Nanobody replacements at a helical surface of a Psychrosphaera HPt domain-containing protein

The surface covered by the binder, a nanobody, consists of helices and a short loop on an HPt domain-containing protein from Psychrosphaera. All structures and outcomes here are computed, and none is confirmed by experiment.

Target sequence: MTIAALQSIDGLDLKTGLTNCMDDEQLYKDVISMFVIQLDQDIPMVRQFYNTQDWIGLGKACHGIKGAAASVGAHIVQDASAELEKAGKENNGDVINSQFEQYIVLLESFKAQISAAI

Starting nanobody sequence: QVQLQESGGGLVMTGGSLRLSCAVSGRTLDLLFIAWFRQAPGKEREFVSGMLWLTGRTYSADSVKDRFTISRDKTKNTVYLQMNSLKPEDTAVYYCAAFDFFSGGPIGKISAYAYWGQGTQVTVSS

Co-folded model of the target and the binder:
Amino acid sequence: MTIAALQSIDGLDLKTGLTNCMDDEQLYKDVISMFVIQLDQDIPMVRQFYNTQDWIGLGKACHGIKGAAASVGAHIVQDASAELEKAGKENNGDVINSQFEQYIVLLESFKAQISAAI
Amino acid sequence: QVQLQESGGGLVMTGGSLRLSCAVSGRTLDLLFIAWFRQAPGKEREFVSGMLWLTGRTYSADSVKDRFTISRDKTKNTVYLQMNSLKPEDTAVYYCAAFDFFSGGPIGKISAYAYWGQGTQVTVSS
């Protein structure tokens, strides 16, 4: 299986992701597979932080998602995670409340699209 | 935070073998890429071989992949670099480094590696 199927995913910069992985396609496949595993674990955790209004915890979780997204070239996830990381550090529940559901939809969409392509 | 301690360097004749060790401590290794880099005199530090700790899958630079093997001991949290058929051009300081996928940065850039050992000298004589 090649990485060609990943090219159809909007917001995933494959060239950047491959460059980040030393232009090694197998390494990139492994890293983006780890990203899927991470999202599967992190989405419930982010929901729990949100439901308990633990904005600092939510921000820390988003920091990790931001880093993983940067590594694979998922710039839309990276940018959204950075906004929630900042809001979490500032204890800004208004920003978090306004963005939370669309953030979860974004994460689930990326998880599903990547899983289908690999 | 992660702490890395290299050992096993030394002087060896051309054609010889050495095994380097990198003991890793400080947190769980599951989300780390553990890599060996080397720096010869007057040269830039370069990637040698690395491993995704979680899967055990390994990656080696083309120049060494048929001579060097990276492995791990999960019970000792230790990564090994077995270096066979050594050549004078393998002479370098060898560094163990760790990249955390979830703290950020590209895996292919030296600047993204937040955790480095002190280095161990390997000298291959003719």
């Amino acid at each position: 299986m090649t990485i060609a199927a990943l090219q159809s995913i909007d917001g995933l910069d494959l060239k950047t992701g491959l460059t980040n992985c030393m232009d090694d396609e197998q390494l990139y496949k492994d890293v983006i597979s780890m990203f899927v595993i991470q999202l599967d674990q992190d989405i419930p955790m982010v929901r729990q932080f949100y439901n308990t209004q633990d904005w600092i915890g939510l921000g820390k979780a988003c920091h990790g998602i931001k880093g993983a997204a940067a590594s694979v070239g998922a710039h839309i996830v990276q940018d959204a995670s950075a906004e929630l990381e900042k809001a979490g550090k500032e204890n800004n529940g208004d920003v978090i409340n306004s963005q939370f559901e669309q953030y979860i939809v974004l994460l689930e969409s990326f998880k599903a699209q990547i899983s289908a392509a690999i | 935070q992660v702490q890395l301690q290299e050992s096993g360097g030394g002087l060896v004749m051309t054609g010889g073998s050495l095994r380097l060790s990198c003991a890793v401590s400080g947190r769980t290794l599951d989300l780390l890429f553990i890599a060996w880099f080397r720096q010869a005199p007057g040269k830039e530090r370069e990637f040698v071989s690395g491993m995704l700790w979680l899967t055990g899958r390994t990656y080696s630079a083309d120049s060494v992949k048929d001579r060097f093997t990276i492995s791990r001991d999960k019970t000792k949290n230790t990564v090994y670099l077995q270096m066979n058929s050594l050549k004078p051009e393998d002479t370098a300081v060898y560094y163990c480094a760790a990249f955390d996928f979830f703290s950020g940065g590209p895996i292919g850039k030296i600047s993204a590696y937040a955790y480095w050992g002190q280095g161990t000298q390997v000298t291959v004589s003719s």

Numbering is sequential along each chain and follows no antibody scheme. Initially, the binder's CDR2 loop lies against target Q26, L27, D30 and M34, and its framework residue F47 touches target M22. Its CDR3 loop spans target N20, C21, V31, M34, Q38, G64, A68 and S71. All replacements are in the binder.

Replacing G with A at position 108 in CDR3 leaves predicted binding about the same. Glycine only grazes target N20 and M22, whereas alanine rests against M22. The binder's G105 loses its hydrogen bond to target S71, perhaps offsetting that gain. The starting design is kept.

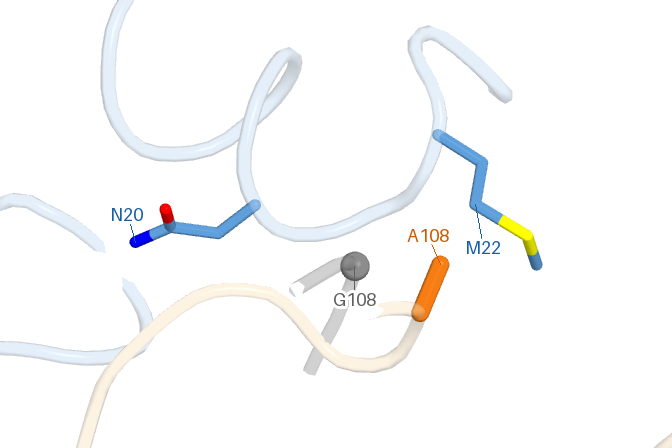
G to A at position 108, with the old residue gray, the new one orange and target N20 and M22 blue. Here and below, any dashes link polar atoms that lie close in one sampled model; the description keeps to bonds found in a majority of the models.

With Y to V at position 59 and F to L at position 102, the modelled interface improves greatly. In CDR2, position 59 gives up target L27 and a hydrogen bond to D30 for nonpolar contact with M22, while binder T55 now bonds to D30. In CDR3, leucine touches target Q38 and G64, as phenylalanine does. Their contributions cannot be separated here, and both replacements are carried forward.

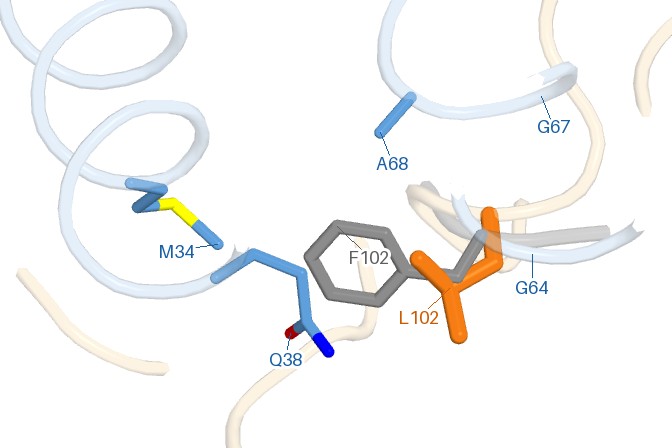
F to L at position 102, with target M34, Q38, G64, G67 and A68.

Changing F to W at position 101 in CDR3 makes little difference to predicted binding. Tryptophan keeps target V31, M34, A68 and S71 but loses F35 and V72. Either aromatic ring seems adequate for this largely nonpolar patch, and phenylalanine stays.

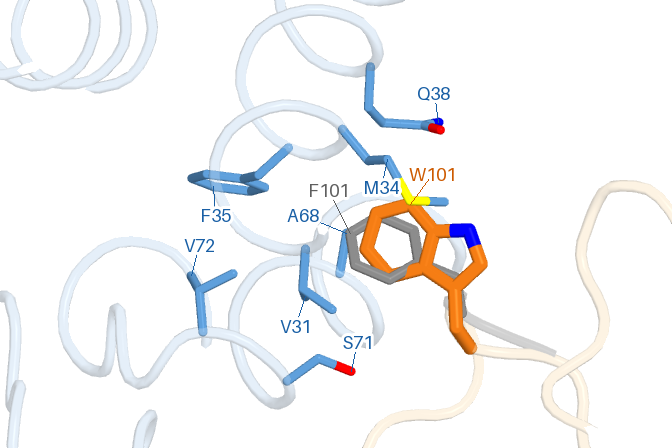
F to W at position 101, with target V31, M34, F35 and A68.

After I to Y at position 107 in CDR3, the design is more likely to bind, by the model. The backbone hydrogen bond to target N20 and contact with C21 persist, while the side chain exchanges target M22 for V31. The longer ring may reach this hydrophobic helix face better. Tyrosine is carried forward.

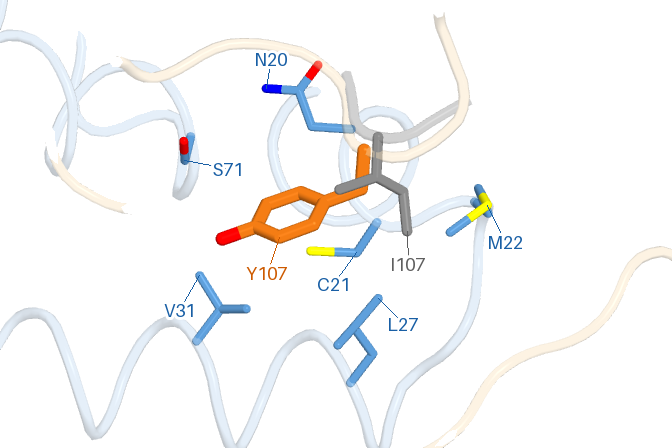
I to Y at position 107, with target N20, C21, M22 and V31.

The next design combines L to Y at position 102 with G to F at position 105, and predicted binding is essentially unchanged. Tyrosine adds hydrogen bonds to target Q38 and D42. Phenylalanine lies against target A70 and S71 but lacks glycine's backbone bond to S71. The added contacts bring no net benefit, and neither replacement is kept.

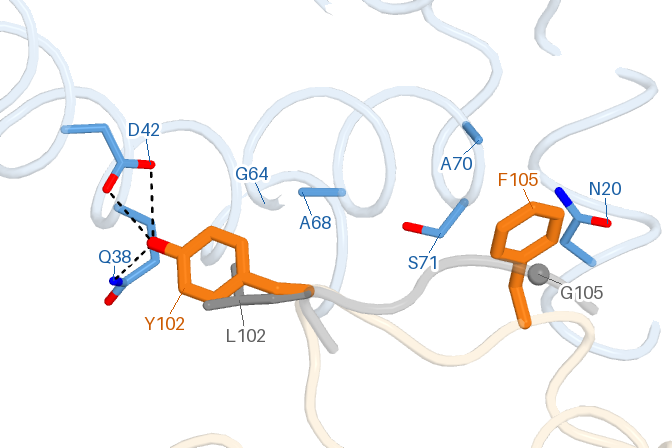
L to Y at position 102 and G to F at position 105, with target Q38, D42, A70 and S71.

F to H at position 101 weakens predicted binding. In the best design so far, phenylalanine touches target V31, M34, F35, Q38 and A68, of which histidine retains only M34. A smaller, more polar ring probably covers this patch less well than phenylalanine or tryptophan.

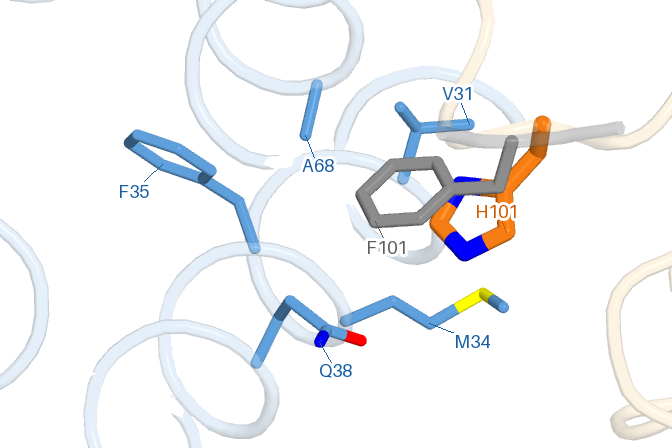
F to H at position 101, with target V31, M34, F35, Q38 and A68.

Together, L to E at position 52 and V to A at position 59 make the design far less likely to bind, by the model. Beforehand, leucine contacts target L27, D30 and M34, and valine contacts target M22 and D24. The variant cannot be placed reliably, so its contacts are unknown. Glutamate might repel D30, and alanine might leave a gap, but neither effect is isolated.

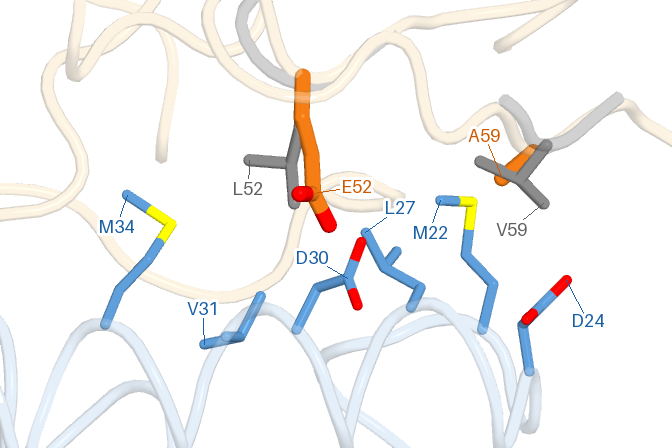
L to E at position 52 and V to A at position 59, laid onto the earlier pose beside target M22, D24, L27, D30 and M34.

When R to L at position 57 accompanies G to R at position 105, predicted binding is much weaker. In the best design so far, binder R57 forms a salt bridge with target D30, and the G105 backbone bonds to target S71. No dependable arrangement emerges for the variant. Leucine cannot form that salt bridge, although the bulky new arginine could also be responsible.

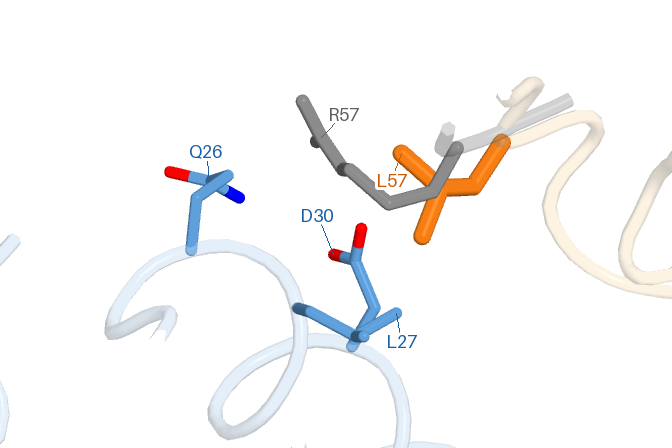
R to L at position 57, with target Q26, L27 and D30.

With P to Y at position 106 in CDR3, the modelled interface deteriorates sharply. Both residues touch target N20, but contacts shift elsewhere: binder L52 leaves target D30, and binder T55 loses its hydrogen bond there. Proline's rigid ring may hold a loop shape that helps seat the whole nanobody.

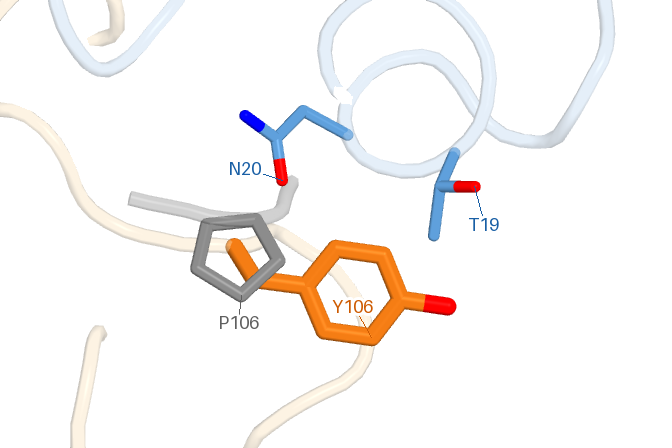
P to Y at position 106, with target T19 and N20.

G to V at position 108 gives far weaker predicted binding. Valine reaches target M22, which glycine only skims, while binder Y107 loses target C21. Since alanine is tolerated in the starting design, the larger, branched side chain may crowd or strain the loop.

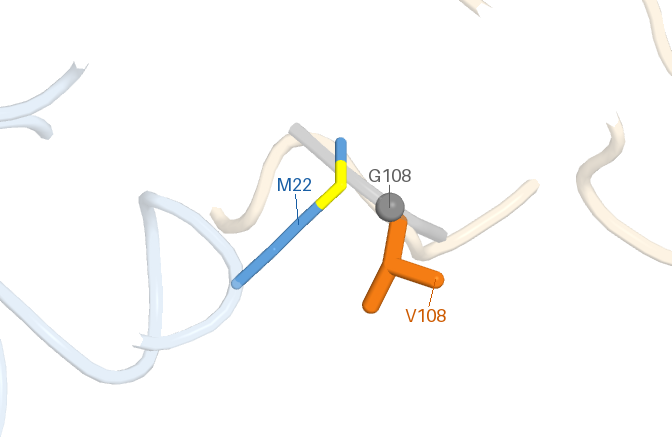
G to V at position 108, with target M22.

Reverting L to F at position 102 makes the design less likely to bind, by the model. The side chain keeps target Q38 but trades G64 for A68, and binder G105 loses its bond to target S71. This single replacement supports a contribution from leucine itself, perhaps through a better fit against the helix.

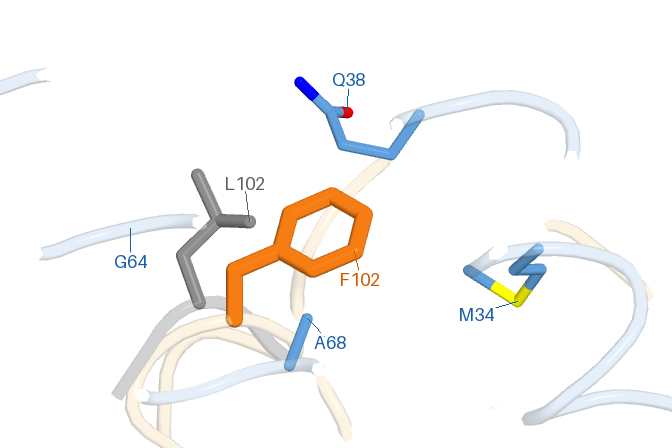
L to F at position 102, with target M34, Q38, G64 and A68.

For L to D at position 102, predicted binding is weaker. Aspartate loses target Q38 and G64, instead touching A68 and bonding to it through the backbone. New hydrogen bonds along the loop apparently do not make up for exchanging leucine's nonpolar bulk for a short, charged group.

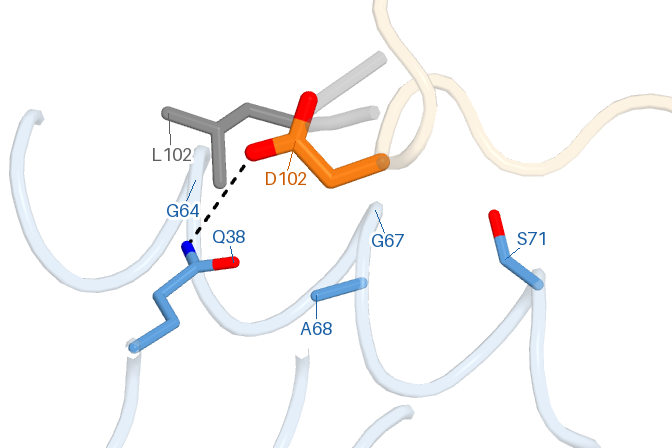
L to D at position 102, with target Q38, G64 and A68.

S to L at position 103 in CDR3 improves the modelled interface. Serine scarcely reaches target G67, whereas leucine lies against target H63, and binder V59 gains target L27. The longer nonpolar side chain plausibly buries more surface at the edge of the site. This becomes the best design so far.

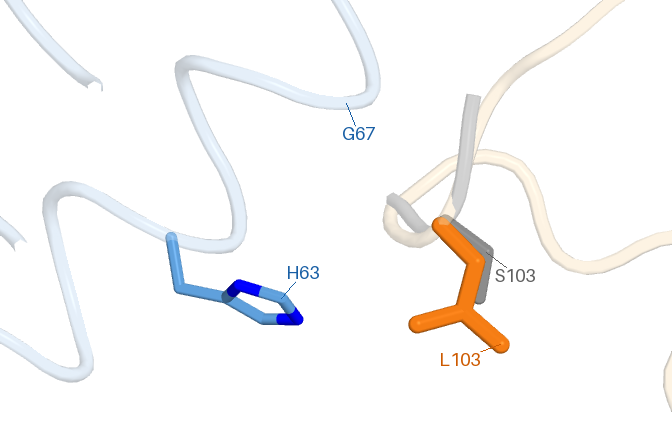
S to L at position 103, with target H63 and G67.

Following Y to H at position 107, the modelled interface deteriorates. Histidine preserves the backbone bond to target N20 and also bonds to it through the side chain, but touches target L27 in place of C21 and V31. Nonpolar coverage seems to matter more here than the added hydrogen bond.

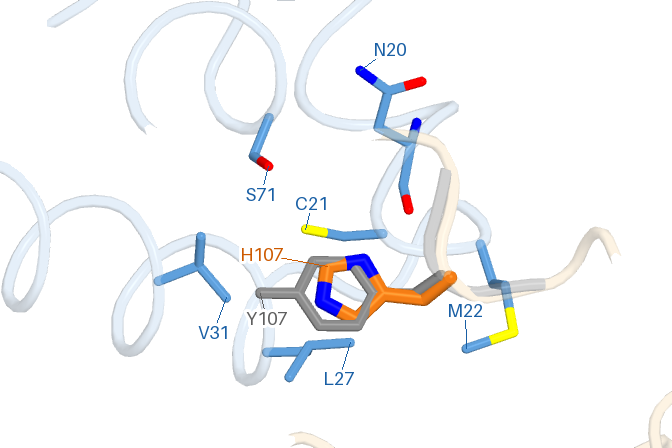
Y to H at position 107, with target N20, C21, L27 and V31.

A design with G to Q at position 104 in CDR3 is much less likely to bind, by the model. Glycine lightly brushes target G67 and S71. Glutamine reaches target A70, but binder F101 loses target Q38 and binder Y107 loses target C21. The loop may need glycine's small size or backbone freedom.

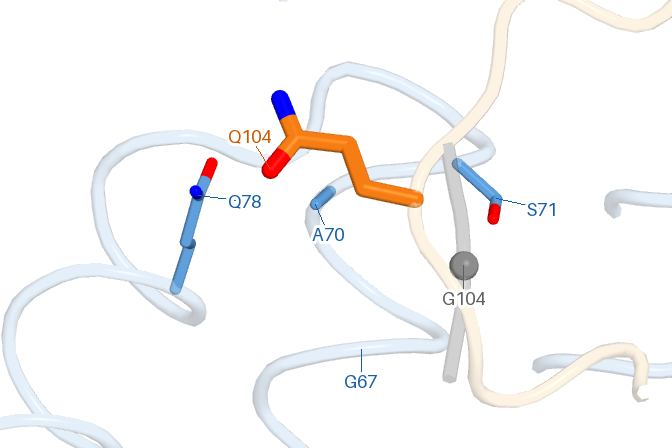
G to Q at position 104, with target G67, A70, S71 and Q78.

Y to V at position 107 weakens predicted binding greatly. Valine keeps the backbone bond to target N20 and contact with C21 but, like isoleucine, touches M22 instead of V31. Of the residues tried here, only tyrosine reaches target V31, which may explain its advantage.

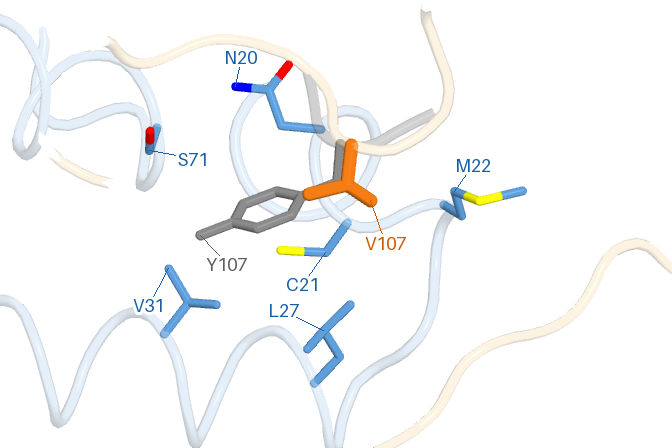
Y to V at position 107, with target N20, C21, M22 and V31.

The best design overall carries Y to V at position 59, F to L at position 102, S to L at position 103 and I to Y at position 107. Its predicted binding is far stronger than that of the starting design, and its interface is modelled with confidence.

Final sequence: QVQLQESGGGLVMTGGSLRLSCAVSGRTLDLLFIAWFRQAPGKEREFVSGMLWLTGRTVSADSVKDRFTISRDKTKNTVYLQMNSLKPEDTAVYYCAAFDFLLGGPYGKISAYAYWGQGTQVTVSS

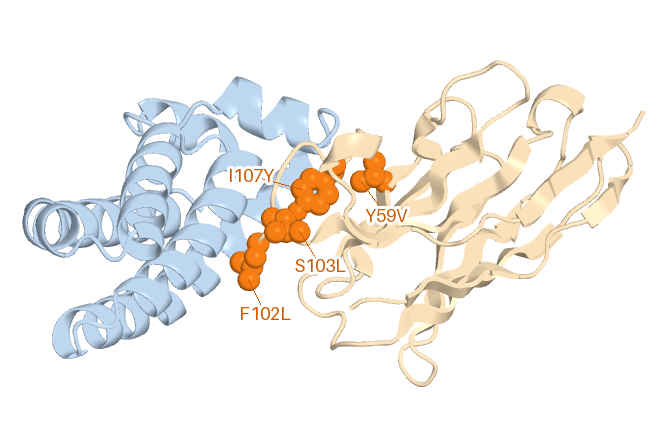
The final complex, with the target pale blue, the binder pale orange and side chains that differ from the start as orange spheres.

The predictions favor a binder whose CDR3 covers the target's helices with well-fitted, mostly nonpolar side chains. That means phenylalanine or tryptophan at position 101 over target V31, M34 and A68, leucine at 102 against Q38 and G64, leucine at 103 against H63, and tyrosine at 107 against C21 and V31. Glycine at 104, proline at 106 and a very small residue at 108 appear to preserve the loop's fit. In CDR2, the favored arrangement has nonpolar L52 and V59 around target L27, with binder T55 and R57 as polar partners for target D30, although none of these positions is tested alone.

The predictions disfavor histidine at 101, aspartate or phenylalanine at 102, histidine or valine at 107, and added bulk at 104, 106 or 108 beyond alanine at the last of these. They also disfavor glutamate at 52 paired with alanine at 59, and leucine at 57 paired with arginine at 105. On this surface, extra contacts or hydrogen bonds alone do not ensure stronger predicted binding.